# Minibinder against AgrC from *Marinilactibacillus psychrotolerans*: substitution log

The starting design was an 87-residue minibinder placed against accessory gene regulator protein C (AgrC), the sensor kinase of a bacterial quorum-sensing system. The sequence used may be one domain of the protein.

Target sequence: MRVLGILLDNAIEEADMSRRKEVIIGFVQRNDKLIIEIINHTDKENIPVSKIFRDGYTTKMNKGENRGKGLAIVSNIVKDTPQLALHTRHQSGQFYQILEIWNKL

Starting binder sequence: MSSRRPGVVPFDGAPVSAETVRRIFREQGPRRAYVRLNLNYTPEELERALEVLAEALRGIVRGDEELVEEVLAPLVPAIEKARRLAQ

The predicted pose of the binder on its target:
């Protein structure tokens, strides 16, 4: 599933730039869905959660590469895939991407 | 929405074997598992973390090997990238 690769790549890149260098991957089974949580440490204080899915956005602004397109791709895939839902949070030095995979729609 | 779990499941990817994960799921039936990846892990520790991830996922998603493969396939290359960054 391409979505998970992009999410984990972003989490690893952000964690590698942070002081803790930590990523947590969680699997949570519910009756009607599988929840995958990808959590990374970040030293950034104010991540604009509503804007990170825009084409061209990146937290690695000094790279000059096409690094900001990954989350825009994720947003488009999730929008077009009824069994997928994605929730994003930034709290207490942790960045959360919480992907739901529903068994049936 | 799923909220953040208090604490992390006792296996963090380095010290817990895949056999231990299978035993815990058989005996306790947990519905969640969390695996910690530290980018400072050795290549061996990261490989062990991948084994723990695979066993955790298989224990949770029983009988749907296609979903297991769909989830694990993109995680493997991302974790291999983390191995290279650990140097």
């Amino acid at each position: 599933m391409r979505v998970l690769g992009i999410l984990l790549d972003n989490a690893i890149e952000e964690a590698d730039m942070s002081r803790r260098k930590e990523v947590i991957i969680g699997f949570v089974q519910r009756n009607d869905k599988l929840i995958i949580e990808i959590i990374n440490h970040t030293d950034k204080e104010n991540i604009p959660v509503s804007k990170i899915f825009r084409d061209g956005y990146t937290t690695k602004m000094n790279k000059g590469e096409n690094r900001g397109k990954g989350l825009a791709i994720v947003s488009n895939i999730v929008k077009d895939t009824p069994q997928l839902a994605l929730h994003t949070r930034h709290q207490s030095g942790q960045f959360y991407q919480i992907l739901e995979i529903w068994n049936k729609l | 929405m799923s909220s953040r779990r208090p604490g992390v499941v006792p296996f963090d990817g380095a010290p817990v074997s895949a056999e231990t994960v299978r035993r815990i799921f058989r005996e306790q039936g947990p519905r969640r598992a969390y695996v910690r990846l530290n980018l400072n892990y050795t290549p061996e520790e990261l490989e062990r973390a991948l084994e723990v991830l695979a066993e955790a996922l298989r224990g949770i998603v029983r009988g749907d090997e296609e979903l297991v493969e769909e989830v694990l396939a993109p995680l493997v290359p991302a974790i291999e990238k983390a191995r290279r960054l650990a140097q």

In the model, the binder's first strand lay along a target strand. Binder residues R31, A33, V35, L37 and L39 made backbone H-bonds to target residues Q29, F27, I25, V23 and K21. Beside that strand, binder helix 2 set L53, L57 and I60 against target F27. Helix 3 crossed target L4, L8 and I12, with binder K81 in a salt bridge to target E13. At the strand's end, binder L39 sat among target I12, A15, D16 and K21.

The structures and the outcomes below are all computed: each verdict comes from a model's scoring of a predicted interface, and no experiment has confirmed any of them. Each trial was compared with the incumbent, the best design up to that point.

## Trial 1: R32Y + I60M

Two binder positions changed. R32, on strand 1, lay against target V28 with its positive charge near that of target R30. I60, on helix 2, covered target F27 and Q29.

Predicted binding was about level with the incumbent, which stayed in place. Y32 still met V28, now without the like charge near R30, and M60 still covered F27 and Q29. The likely reason for so little change is that both new side chains kept the main contacts of the old ones.

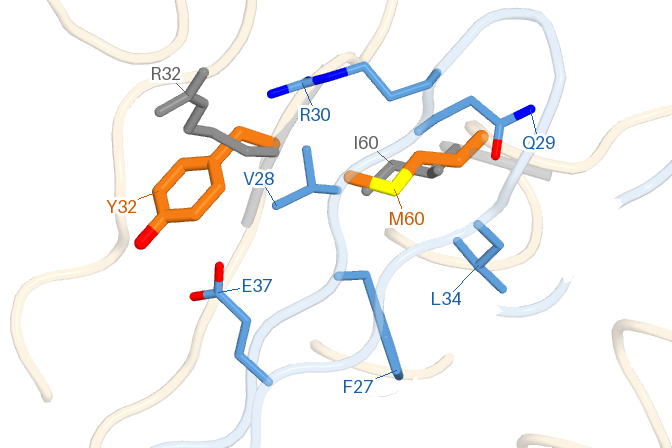
Binder substitutions R32Y and I60M near target V28, R30, F27 and Q29, with old side chains in gray, new ones in orange and target residues in blue. Each close-up shows one of several predicted models, with close polar atoms joined by dashes; only those that persist from model to model count as bonds in the text.

## Trial 2: L85F

L85 sits near the end of binder helix 3, where its side chain rested against target D16. The substitution put an aromatic ring there.

The score hardly separated the two designs, so the incumbent was kept. F85 still touched D16 and also reached target I12. The added hydrophobic contact was apparently too minor to shift the prediction.

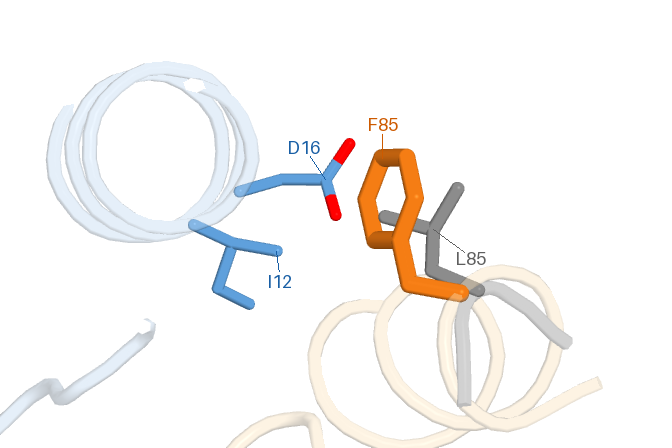
Binder substitution L85F beside target I12 and D16.

## Trial 3: L37Y + N40S

L37, on strand 1, made a backbone H-bond to target V23 and covered the same residue with its side chain. N40, in the loop that follows, had only a marginal contact with target K21.

The pair was predicted to impair binding severely, and the incumbent stood. Y37 kept the backbone H-bond, but its side chain lay on target I25 instead of V23, while S40 had no lasting contact. A bulkier, more polar tyrosine may suit this spot poorly, though the trial cannot separate the two substitutions.

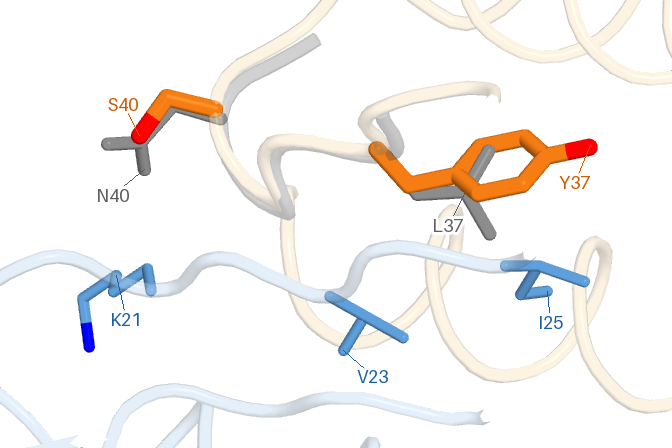
Binder substitutions L37Y and N40S near target V23, I25 and K21.

## Trial 4: I60V

This trial returned to position 60 on helix 2, where I60 covered target F27 and Q29. Valine is also hydrophobic but slightly smaller.

The variant was superior by the score and became the new incumbent. V60 touched F27, V28 and Q29, and neighboring binder residue A56 gained contact with F27. The likely reason is that the more compact side chain let the helix fit more closely over this patch.

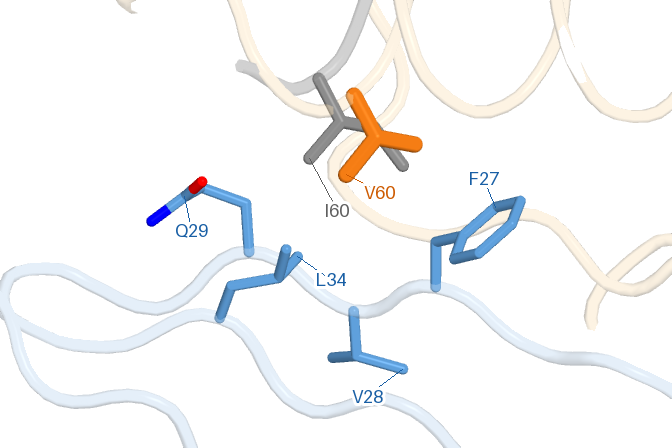
Binder substitution I60V over target F27, V28 and Q29.

## Trial 5: R36Y + L39A

R36, on strand 1, formed a salt bridge with target E22. L39, in the loop after the strand, touched target I12, A15, D16 and K21 and made a backbone H-bond to K21.

Predicted binding was far weaker, and the incumbent remained. Neither new residue was placed confidently, so there are no new contacts to interpret. By inference, the pair gave up both a charge pairing and a sizable hydrophobic side chain, but their shares of the loss cannot be told apart.

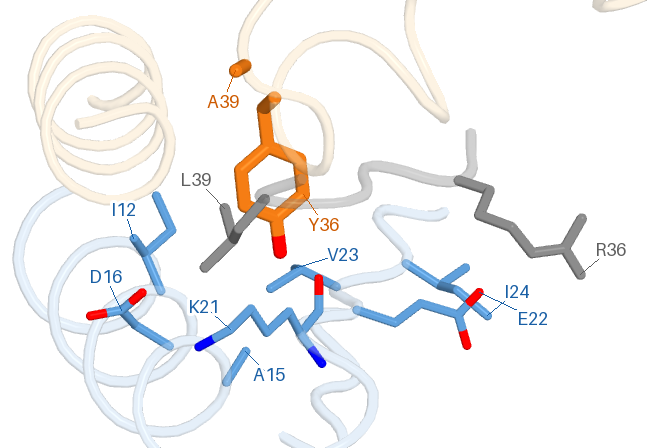
Binder substitutions R36Y and L39A, laid onto the earlier design's pose, near target E22, I12, A15, D16 and K21.

## Trial 6: R32Y + L39N

R32Y came back, this time alongside asparagine at position 39. As before, R32 lay against target V28 near R30, and L39 filled the space between target I12, A15, D16 and K21.

The double variant was inferior by a wide margin, so the incumbent was retained. Y32 still met V28. N39 kept its backbone H-bond to K21, but its side chain now touched only that residue. The likely cause is the swap of a hydrophobic side chain for a polar one at position 39, since R32Y had made little difference in its earlier pairing.

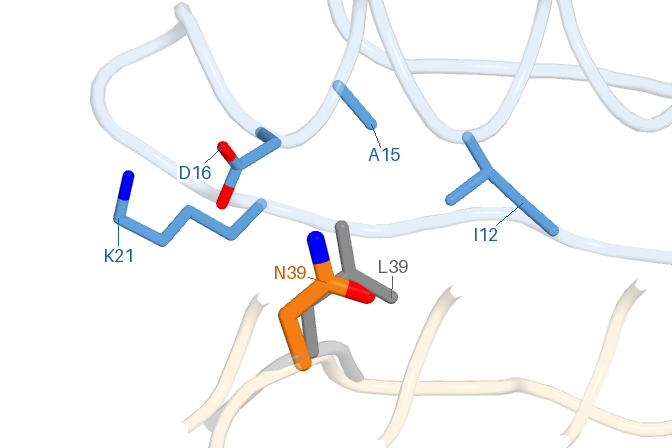
Binder substitution L39N near target I12, A15, D16 and K21.

## Trial 7: V8S + Y34R

V8 lies in a binder loop with no lasting target contact. Y34, in the middle of strand 1, touched target I24, G26, V28 and E37, and also H-bonded to E37.

The pair was predicted to improve binding and became the incumbent. R34 kept its contacts with I24 and G26 and formed a salt bridge with E37. Elsewhere, the side chain of binder N38 gained an H-bond to the backbone of target R20. The opposite charges at R34 and E37 are a plausible reason for the gain, although V8S was never tested separately.

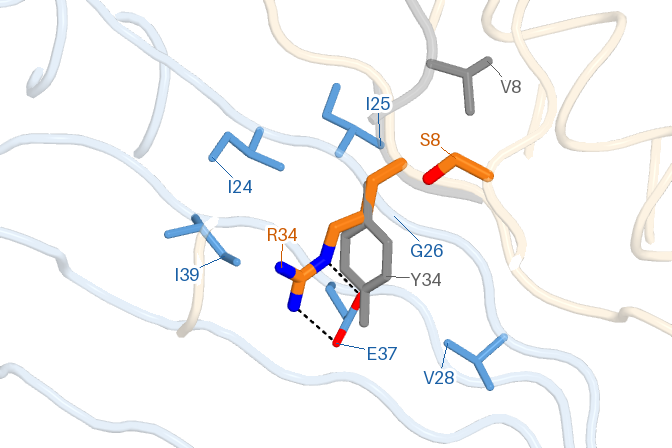
Binder substitutions V8S and Y34R, with target I24, G26, V28 and E37.

## Trial 8: R31S

R31 sits in the loop at the start of strand 1. It was joined to target Q29 twice, by a backbone H-bond and by an H-bond from its side chain to the Q29 backbone.

This substitution was expected to reduce affinity, and the incumbent held. S31 kept the backbone H-bond but lost the side-chain one. Serine's shorter side chain probably could not replace it. The N38 H-bond to R20 also disappeared, so the loss may not be purely local.

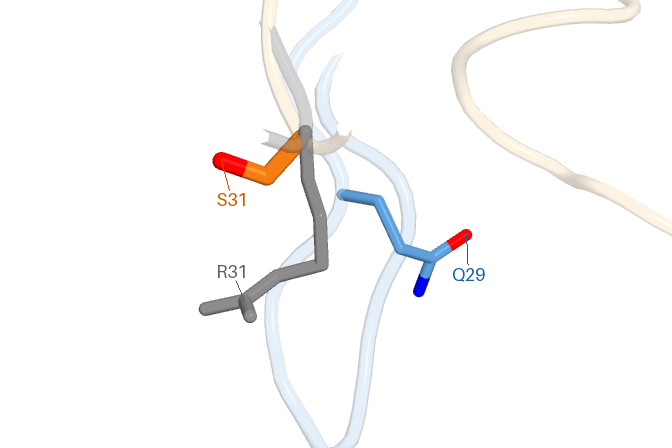
Binder substitution R31S beside target Q29.

## Trial 9: T20D + N38P

T20, on binder helix 1, had no lasting target contact. N38, at the end of strand 1, held the backbone of target R20 through its side chain.

Predicted binding dropped sharply, leaving the incumbent in place. P38 made only slight contact with target K21 and E22, and D20 touched nothing on the target. Proline has no side-chain group that could restore the lost H-bond, which probably explains part of the drop. The share due to T20D is unclear.

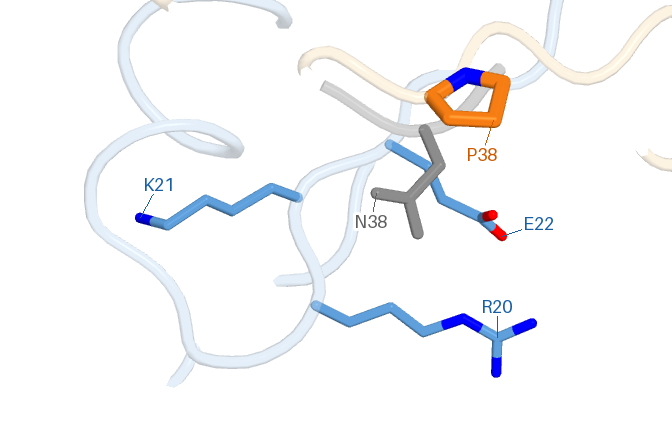
Binder substitution N38P near target R20, K21 and E22.

## Trial 10: N38P

Here the proline was tested by itself, again replacing the N38 side chain that H-bonded to the backbone of target R20.

The variant was inferior by the score, though not as drastically as the previous pair, and the incumbent stayed. P38 again had only slight contact with K21 and E22. Binder K81 and L85 also lost contacts with target E13 and D16. This trial ties a predicted cost to N38P itself, and the missing H-bond is its likeliest source.

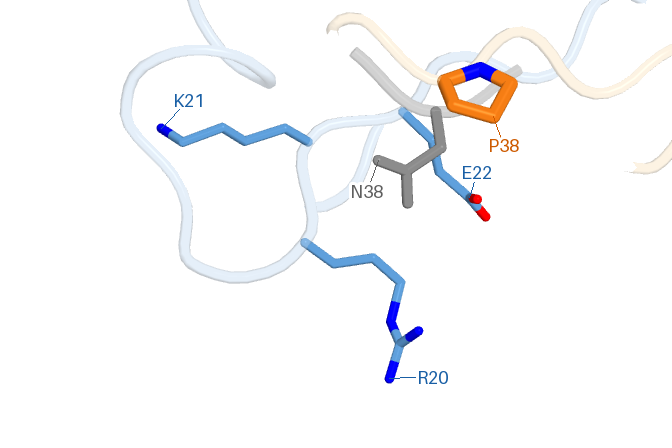
Binder substitution N38P, made alone, near target R20, K21 and E22.

## Trial 11: G29R + N38P

The same proline was joined by a substitution at G29, a binder loop residue just before strand 1 with no lasting target contact.

The pair was expected to weaken binding greatly, and the incumbent was unchanged. R29 also found no lasting target contact, while P38 behaved as before. Binder R36 lost its contact with target I24. The result was poorer than N38P alone, but the contacts do not show clearly what G29R added.

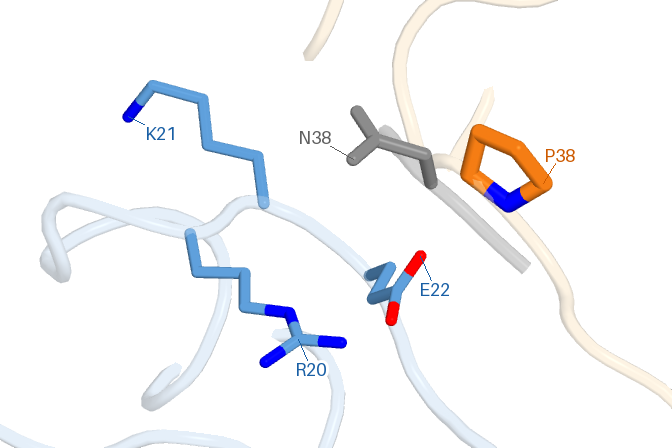
Binder substitution N38P, made together with G29R, near target R20, K21 and E22.

## Trial 12: L39D

Position 39 was changed alone, from leucine to a negatively charged aspartate. The incumbent's L39 touched target I12, A15, D16 and K21 and made a backbone H-bond to K21.

By the score, this was a large step down, and the incumbent was kept. D39 was not placed with confidence, so its contacts cannot be read. A charged side chain is probably a poor replacement for leucine beside I12 and A15.

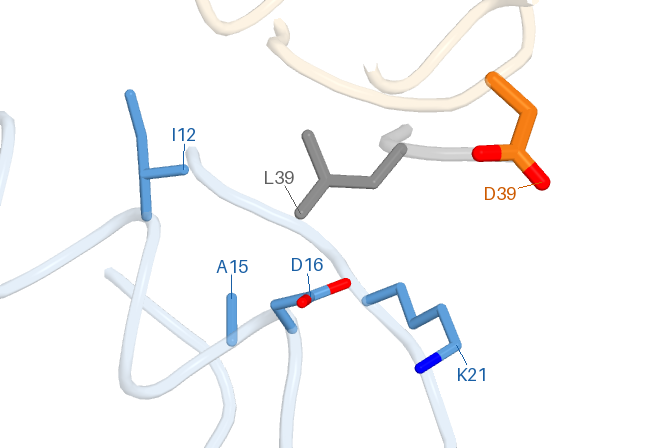
Binder substitution L39D near target I12, A15, D16 and K21.

## Trial 13: G7P + V71I

G7 is a binder loop residue away from the target. V71, on helix 3, lay against target L4 and I36.

The pair was predicted to impair binding, so the incumbent continued. I71 touched the same two target residues, and P7 touched none. These contacts do not explain the result.

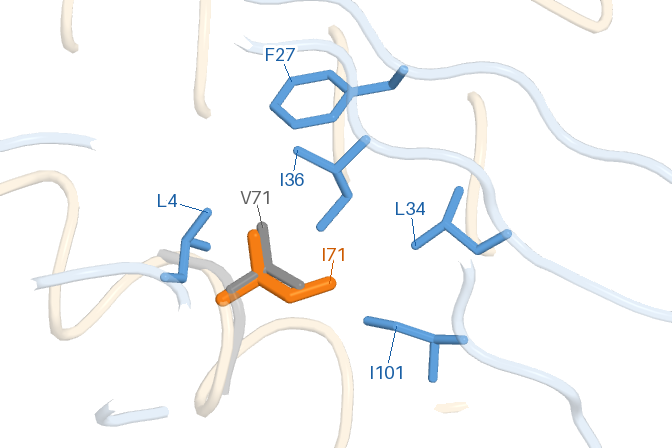
Binder substitution V71I near target L4 and I36.

## Trial 14: I24V + V71I

V71I returned with a different partner. I24 of the binder, on helix 1, had no lasting target contact, and V71 still covered target L4 and I36.

Predicted binding was again weaker, and the incumbent stood. I71 kept both contacts, but binder L67 lost its contact with target L34, and P74 moved from target L4 to M1. The larger isoleucine may have disturbed how helix 3 sat, though I24V could also have contributed.

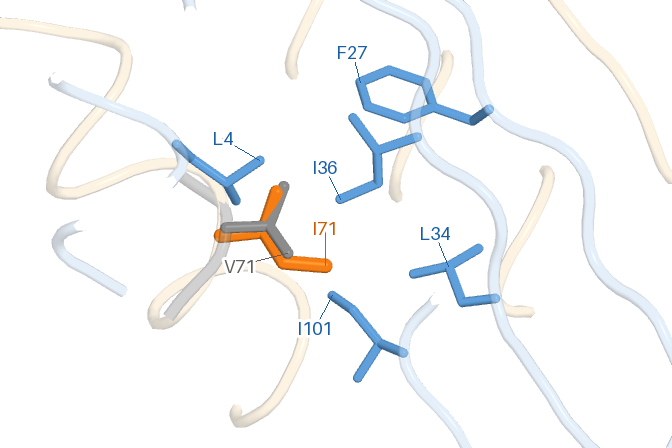
Binder substitution V71I, made together with I24V, near target L4, L34 and I36.

## Trial 15: N38S + E70M

N38 held the backbone of target R20 through its side chain. E70, on helix 3, made a backbone H-bond to target M1.

The combination was inferior by the score, and the incumbent was retained. M70 kept its backbone H-bond and added hydrophobic contacts with target M1 and I101. S38 made only slight contact with K21. Losing the H-bond to R20 may have outweighed the gain at position 70, but neither substitution was isolated here.

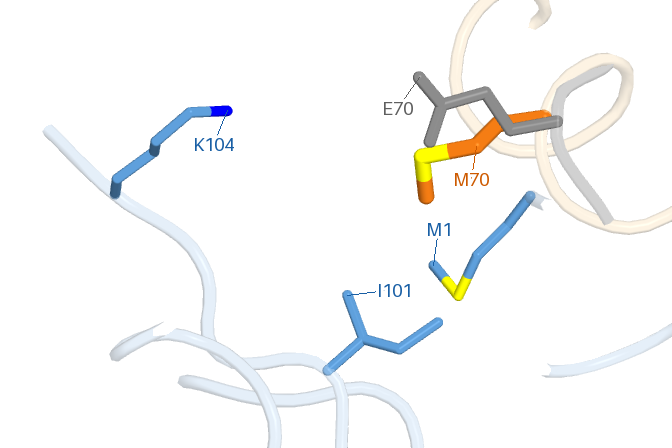
Binder substitution E70M near target M1 and I101.

## Trial 16: N38P + V71I

Two substitutions seen before were combined: N38P at the end of strand 1, where N38 reached the R20 backbone, and V71I on helix 3, over target L4 and I36.

The pair was expected to reduce affinity, and the incumbent remained. I71 added contact with target I101, while P38 again lost the H-bond to R20. That loss probably accounts for much of the result, since N38P was also unfavorable alone.

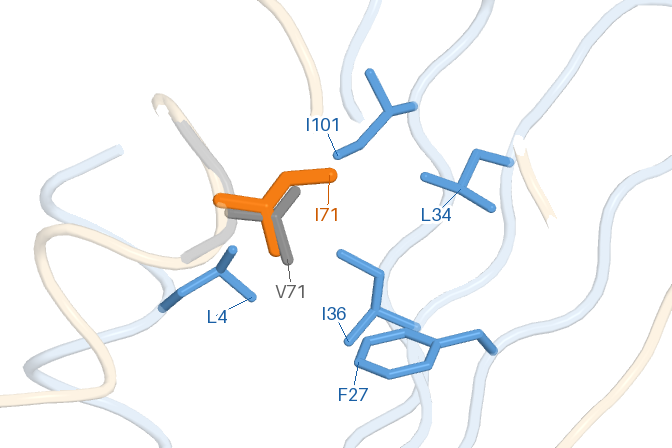
Binder substitution V71I, made together with N38P, near target L4, I36 and I101.

## Trial 17: A82I

A82, on helix 3, touched target I12. Isoleucine offered a larger hydrophobic side chain at the same place.

The prediction was essentially unchanged, and the incumbent was kept. I82 still met I12, and binder K81 gained contact with target D9, but the N38 H-bond to R20 was lost. These gains and losses may have offset one another.

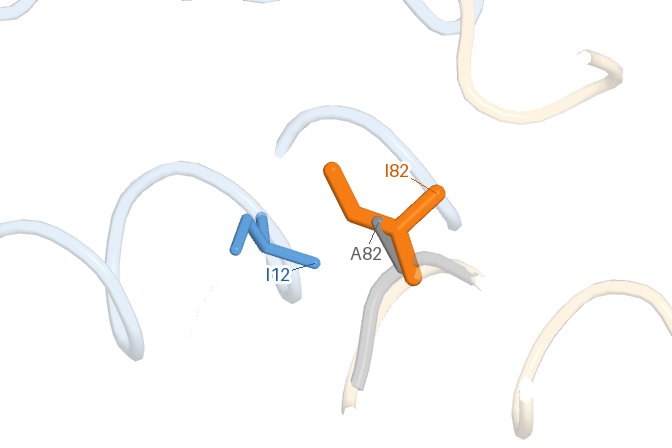
Binder substitution A82I beside target I12.

## The overall best design

The best design was the incumbent set in trial 7. It carried V8S, Y34R and I60V, and its predicted binding was far stronger than that of the starting design.

Final binder sequence: MSSRRPGSVPFDGAPVSAETVRRIFREQGPRRARVRLNLNYTPEELERALEVLAEALRGVVRGDEELVEEVLAPLVPAIEKARRLAQ

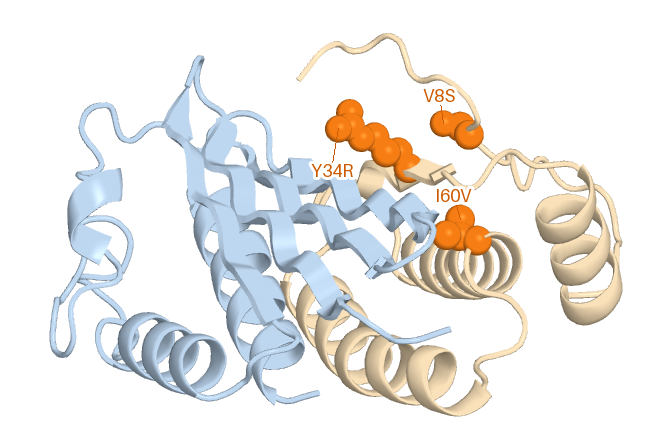
The whole final complex, with the target in pale blue, the binder in pale orange and the side chains that differ from the start as orange spheres.

## What this target wants from a binder

The predictions favor a binder strand paired with the target strand from E22 to Q29, with hydrophobic helices beside it.

Position 39 needs a sizable hydrophobic side chain. Aspartate alone was costly there, and the variants with alanine or asparagine, each paired with another substitution, also fell far behind.

Position 60 favors a compact hydrophobic residue over target F27: valine surpassed isoleucine, while methionine, tested with R32Y, was about level. Position 34 appears to suit a positive charge facing target E37, although V8S accompanied that gain. Keeping R36 opposite E22 is sensible on charge grounds, but its only replacement was tested together with L39A.

At the strand's ends, R31 and N38 are worth keeping for their side-chain H-bonds to the target backbone. Proline at 38 was unfavorable alone; serine there was tested only with E70M. The N38 H-bond is not decisive by itself, since A82I lost it without a drop in the score.

Some positions look tolerant: L85F and A82I changed little. V71I appeared only in weaker pairs, so valine is the safer choice there, with its own effect unresolved. The main things to avoid are polar or charged side chains at position 39 and proline at position 38.